# Design review: a nanobody against a Latescibacteria nucleotidyltransferase domain protein

The target is the polymerase beta nucleotidyltransferase domain-containing protein from Latescibacteria bacterium.

Target sequence: MFLVKKRGNPRMIHASKMKTVRTTEEELEEVARQFDGREDVVAIYVFGSFVTRRKRPEDIDVCVITRRRLDLEGELEVAARFPDDVDVIFFYRLPVKVRFNVFRQGRPLLVNDEDALLEVKARTIRQYQDSYRWIQRYRLRWFK

Starting nanobody, numbered sequentially along the chain: EVQLVESGGGLVQAGGSLRLSCVASGITIRHHLMAWYRQPPGNERDWVATIDGGYTLYADSVKGRFTVSRDNAKNTLYLQMNSLEPEDTATYYCWDFQSKIWGQGTLVTVSS

All structures and binding effects described here are computed predictions, and none has been measured.

## 1. Y55K and L57A

With Y55K and L57A, both in CDR2, the prediction is for worse binding than the starting design. Binder Tyr55 originally rests against target Glu114, and binder Leu57 against target Leu118 and Glu119. The variant has no reliable modelled pose. Lysine could suit this acidic patch, so alanine's smaller nonpolar surface is a plausible cause, though the changes are not separated.

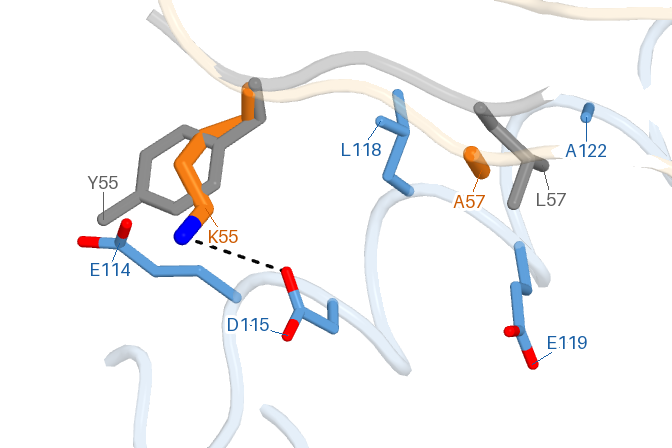
Y55K and L57A near target Glu114, Asp115, Leu118 and Glu119, with old side chains in gray, new ones in orange and target residues in blue. In every panel, a dashed line is a polar contact in that particular model; some don't hold up in repeat predictions, and the text doesn't count them.

## 2. L57V and Q98V

When introduced into the starting design, L57V and Q98V are predicted to impair binding. Valine shortens the binder side chain that meets target Leu118 and Glu119, while Gln98, in the binder's CDR3, only grazes target Arg104 to begin with. Reduced reach at position 57 may matter, but the variant's placement is uncertain and either change could be responsible.

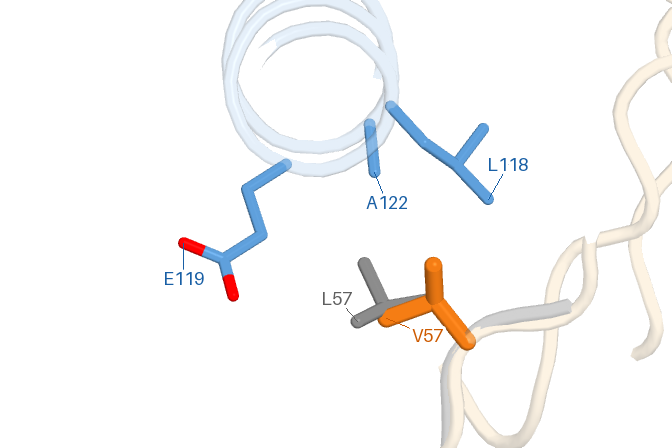
L57V, overlaid on the earlier design's pose, beside target Leu118, Glu119 and Ala122.

## 3. W95D

The variant with W95D is predicted to underperform the starting design. Binder Trp95, in CDR3, lies against target Ile125 and Gln129, and no dependable pose emerges with aspartate there. Replacing a broad ring with a small charged group probably removes packing and puts a carboxylate beside a nonpolar side chain.

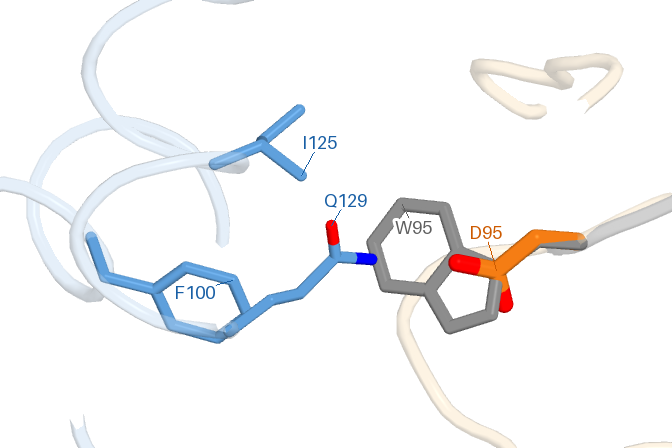
W95D, overlaid on the earlier design's pose, with target Phe100, Ile125 and Gln129.

## 4. G54S and L57S

In comparison to the starting design, the binder carrying G54S and L57S shows a predicted loss of affinity. Binder Gly54 has no consistent target contact, and the new contacts cannot be assigned. A small polar serine seems a poor substitute for binder Leu57 against target Leu118, although replacing glycine could also restrict the shape of CDR2.

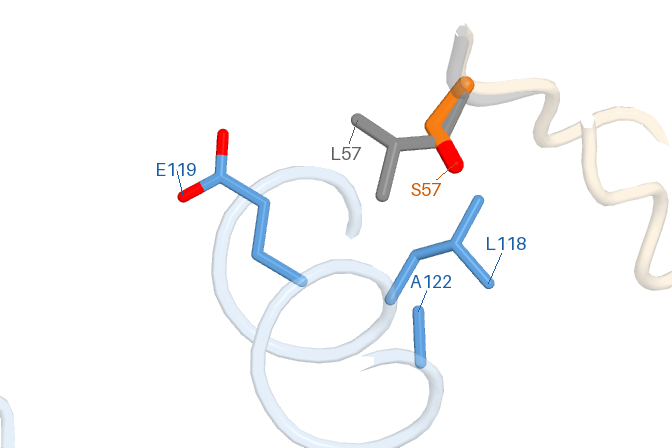
L57S, superimposed on the earlier design's pose, near target Leu118, Glu119 and Ala122.

## 5. F97L and K100E

With F97L and K100E, computed binding comes out stronger than for the starting design. In CDR3, binder Leu97 keeps the phenylalanine's contacts with target Phe100, Phe103, Arg104 and Ile125. Binder Lys100 holds a positive charge near target Arg104, whereas its replacement, Glu100, forms a salt bridge with that arginine and still touches target Phe100.

Turning repulsion into attraction is the likeliest explanation, though neither change is tested alone. Binder Trp102 loses its contact with target Gln129. Both changes are carried forward.

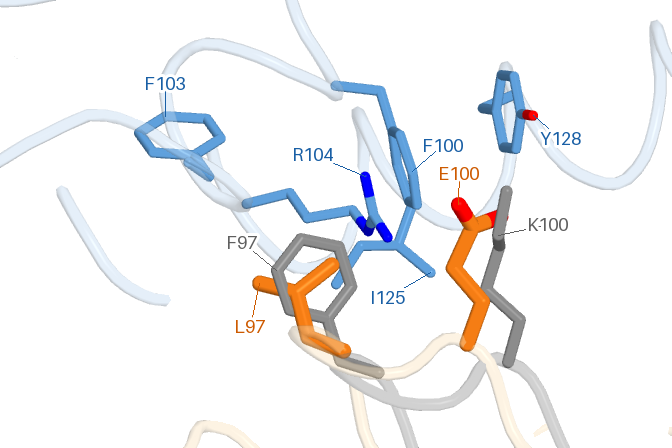
F97L and K100E among target Phe100, Phe103, Arg104 and Ile125.

## 6. D52G and L97F

For D52G and L97F, the predicted call is far worse than the best design so far. Glycine removes the carboxylate through which binder Asp52, in CDR2, pairs with target Lys121, and the variant cannot be placed with confidence. Binder Phe97 reaches the same target residues as leucine in the starting design, so the missing salt bridge is the stronger suspect, but the reversion may contribute.

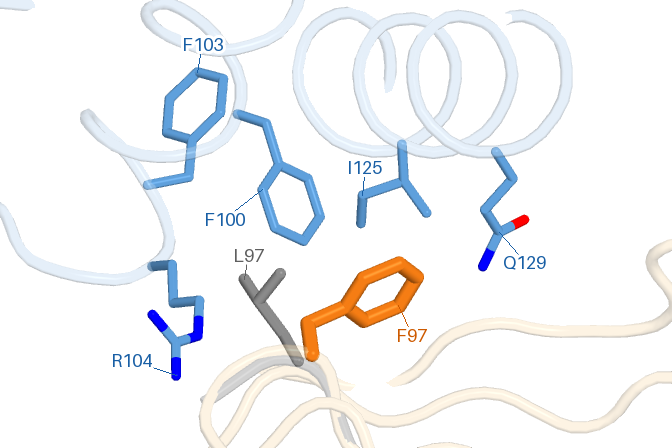
L97F, overlaid on the earlier design's pose, with target Phe100, Phe103, Arg104 and Ile125.

## 7. Y55N and L57A

Introducing Y55N and L57A into the best design so far is predicted to impair binding severely. Both shrink CDR2 side chains that lie on the target, Tyr55 on its Glu114 and Leu57 on its Leu118 and Glu119. No trustworthy pose results, so lost packing is an inference. Each variant that shortens binder Leu57 has fared worse, always alongside a second change.

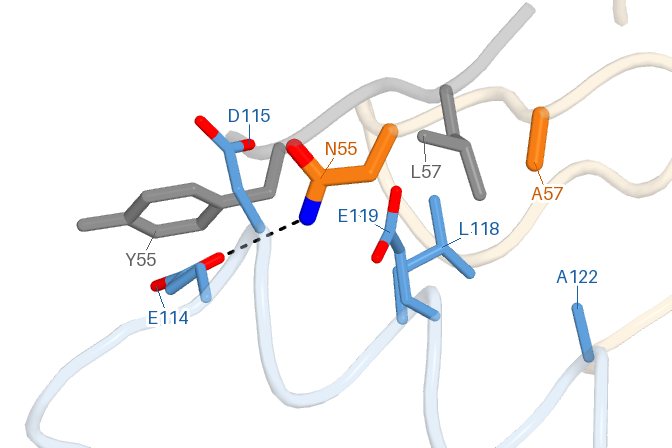
Y55N and L57A beside target Glu114, Asp115, Leu118 and Glu119.

## 8. L97I and E100R

Assessed with L97I and E100R, the binder is expected to underperform the best design so far. Binder Ile97 loses leucine's contact with target Ile125 and adds a backbone hydrogen bond to target Arg104. Binder Arg100 gains a hydrogen bond to target Tyr128, but replaces the salt bridge to target Arg104 with a pairing of like charges.

Binder Trp47, Gln98 and Trp102 also gain contacts, with target Ala122, Arg104 and Gln129 respectively. These additions apparently cannot offset the repulsion, the lost packing, or both.

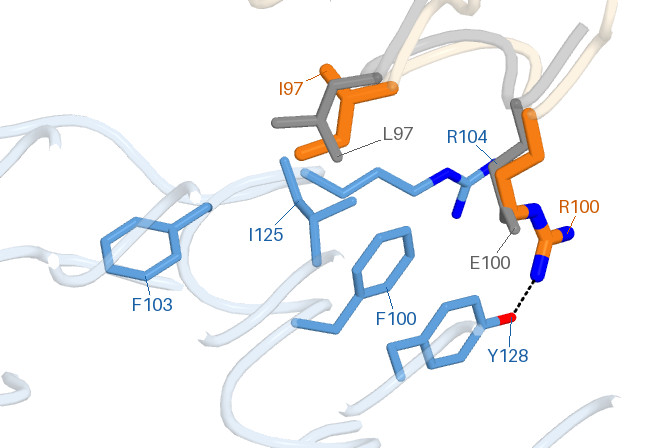
L97I and E100R with target Phe100, Arg104, Ile125 and Tyr128.

## 9. L33T and L97F

Compared with the best design so far, the binder carrying L33T and L97F shows a large loss of predicted affinity. Binder Leu33, in CDR1, sits against target Lys121 and Ile125, which a shorter, more polar threonine would probably cover less well. The variant has no settled pose, and the return of binder Phe97 may share the blame.

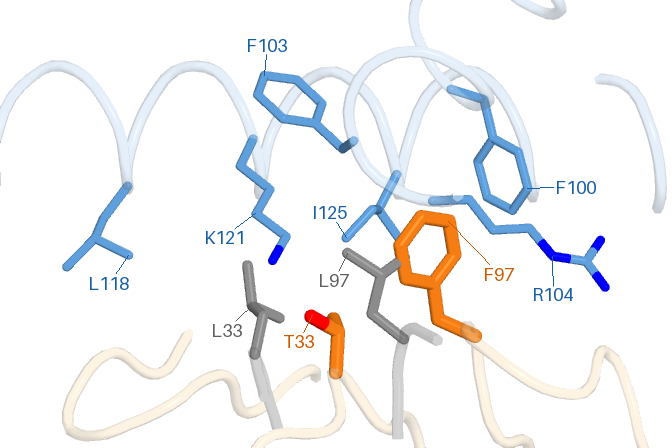
L33T and L97F near target Phe100, Phe103, Lys121 and Ile125.

## 10. Y55L

With Y55L, modelled binding comes out stronger than for the best design so far. Binder Leu55 lies against target Glu114 just as tyrosine does, and binder Trp102 regains its contact with target Gln129. This isolated change suggests that position 55 needs no aromatic ring, although the local contacts do not explain why leucine does better. Y55L is carried forward.

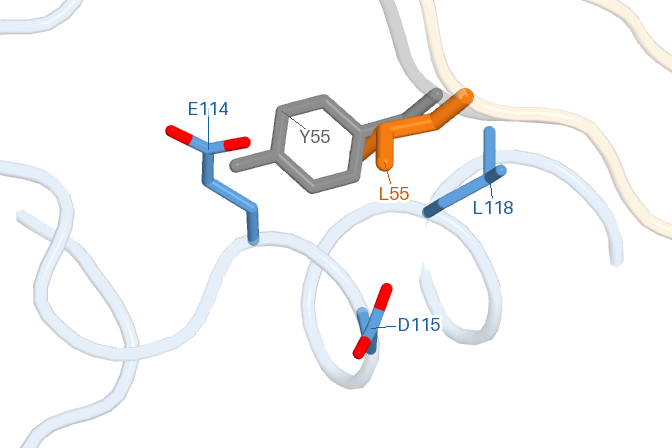
Y55L beside target Glu114, Asp115 and Leu118.

## 11. D52E and L55R

For D52E and L55R, the predicted call is better than the best design so far. Binder Glu52 keeps aspartate's salt bridge to target Lys121 and now packs against that lysine instead of target Leu118. Binder Arg55 retains the contact with target Glu114 and adds a salt bridge to target Asp115.

Arginine plausibly suits this acidic patch by offering both a long chain for packing and a positive tip. The gain belongs to the pair, and both changes are kept.

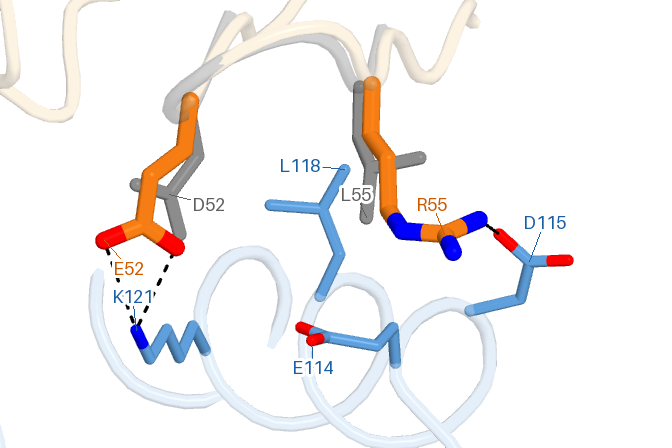
D52E and L55R with target Glu114, Asp115, Leu118 and Lys121.

## 12. R55D

When introduced into the best design so far, R55D is predicted to impair binding greatly. Binder position 55 loses both its packing on target Glu114 and its salt bridge to target Asp115, and now holds a negative charge close to both. As the only change, it gives good grounds to infer that a short acidic side chain is mismatched here.

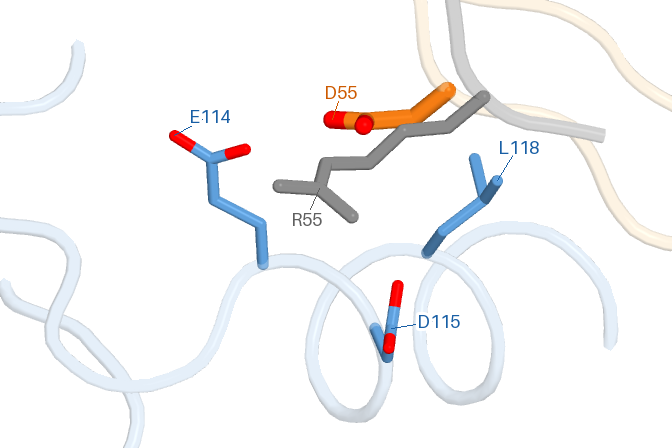
R55D near target Glu114, Asp115 and Leu118.

## 13. L33W and T50Y

The variant with L33W and T50Y is computed to underperform the best design so far. Binder Trp33 keeps leucine's contacts with target Lys121 and Ile125 and extends to Leu118 and Ala122. Binder Thr50 only brushes those last two target residues, while its replacement, Tyr50, rests on target Ala122. The added contacts do not explain the loss, though two large rings might crowd the same stretch of helix.

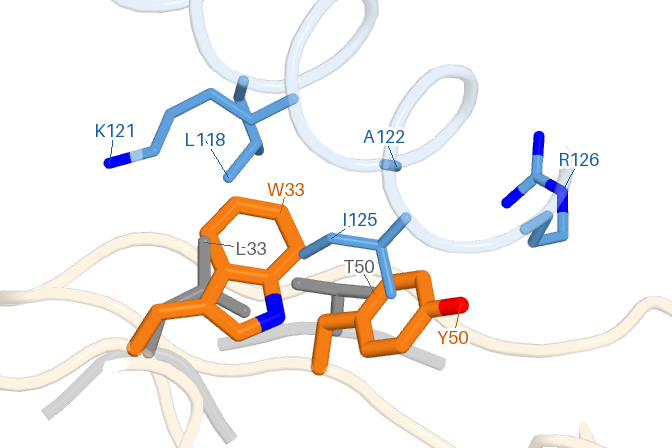
L33W and T50Y with target Leu118, Lys121, Ala122 and Ile125.

## 14. L33I and E52D

In comparison to the best design so far, the binder carrying L33I and E52D shows a steep drop in predicted affinity. Binder Ile33 still touches target Lys121 but no longer reaches target Ile125. Binder Asp52 preserves the salt bridge to that lysine without packing against it.

Aspartate serves at this position in earlier best designs, which casts suspicion on isoleucine's branching near the backbone. The two effects are not separated, however.

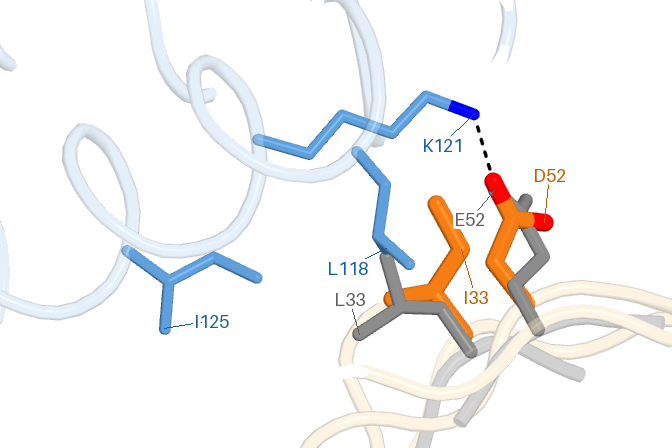
L33I and E52D beside target Leu118, Lys121 and Ile125.

## 15. E52F and E100D

With E52F and E100D, predicted binding comes out much weaker than for the best design so far. Phenylalanine cannot form binder Glu52's salt bridge to target Lys121. Aspartate keeps the charge of binder Glu100 but has less reach toward target Arg104. Without a reliable pose, it is unclear whether that second bridge survives or which change costs more.

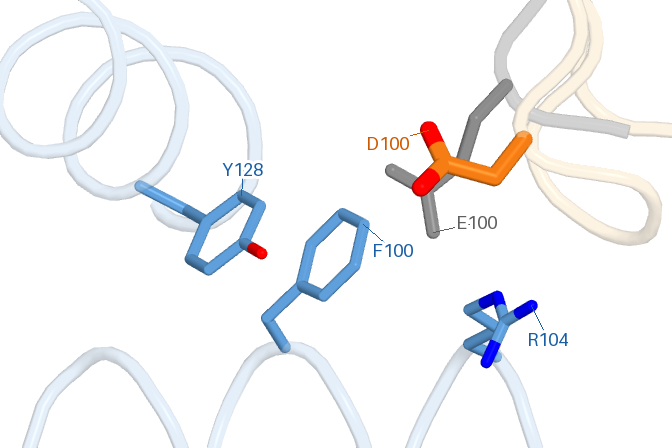
E100D with target Phe100, Arg104 and Tyr128.

## 16. T56I

For T56I, the prediction is about the same binding as the best design so far. Binder position 56, in CDR2, only skims target Leu118 with either side chain, so the added nonpolar surface probably has little to engage. The change is not kept.

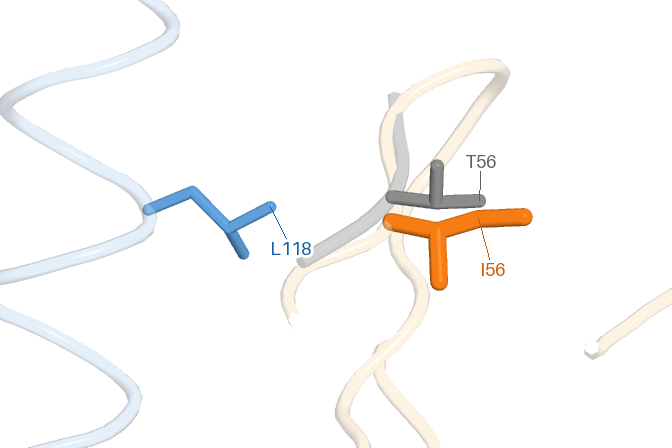
T56I beside target Leu118.

## The resulting design

The best design overall is variant 11, which differs from the start by D52E, Y55R, F97L and K100E. It is predicted to bind far better than the starting design, and its modelled interface carries moderate confidence.

Final sequence: EVQLVESGGGLVQAGGSLRLSCVASGITIRHHLMAWYRQPPGNERDWVATIEGGRTLYADSVKGRFTVSRDNAKNTLYLQMNSLEPEDTATYYCWDLQSEIWGQGTLVTVSS

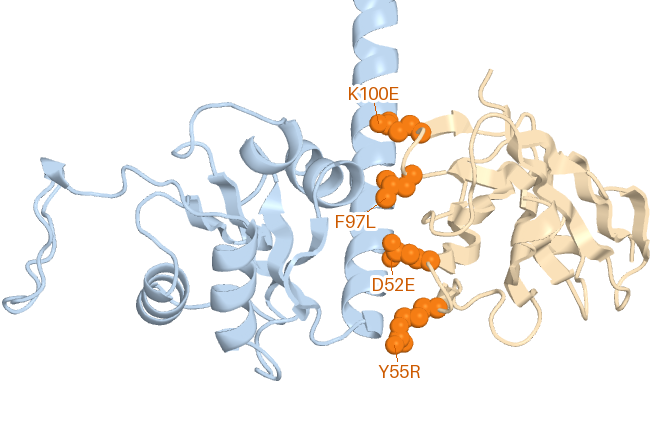
The final complex, with the target in pale blue, the binder in pale orange and the side chains changed from the start as orange spheres.

## What this target wants from a binder

The predictions favor nonpolar packing around target Phe100, Phe103 and Ile125, supplied by binder Leu33, Trp95 and Leu97, with binder Leu57 covering target Leu118 and Glu119. They also favor long side chains of complementary charge: binder Glu52 for target Lys121, binder Arg55 for target Asp115, and binder Glu100 for target Arg104.

The framework contributes in the final model too. Binder Tyr37 and Trp102 meet target Gln129, binder Trp47 lies on target Arg126, and binder Glu44 pairs with target Arg133. No variant changes these positions, so their preferences are unknown.

The predictions most directly disfavor aspartate at binder positions 55 and 95. Paired changes also argue against a positive charge at binder position 100, removing the acid at 52, shortening Leu57, reshaping Leu33, and placing large rings at both 33 and 50. Overall, they favor matched charge and well-fitted side chains over simply adding contacts.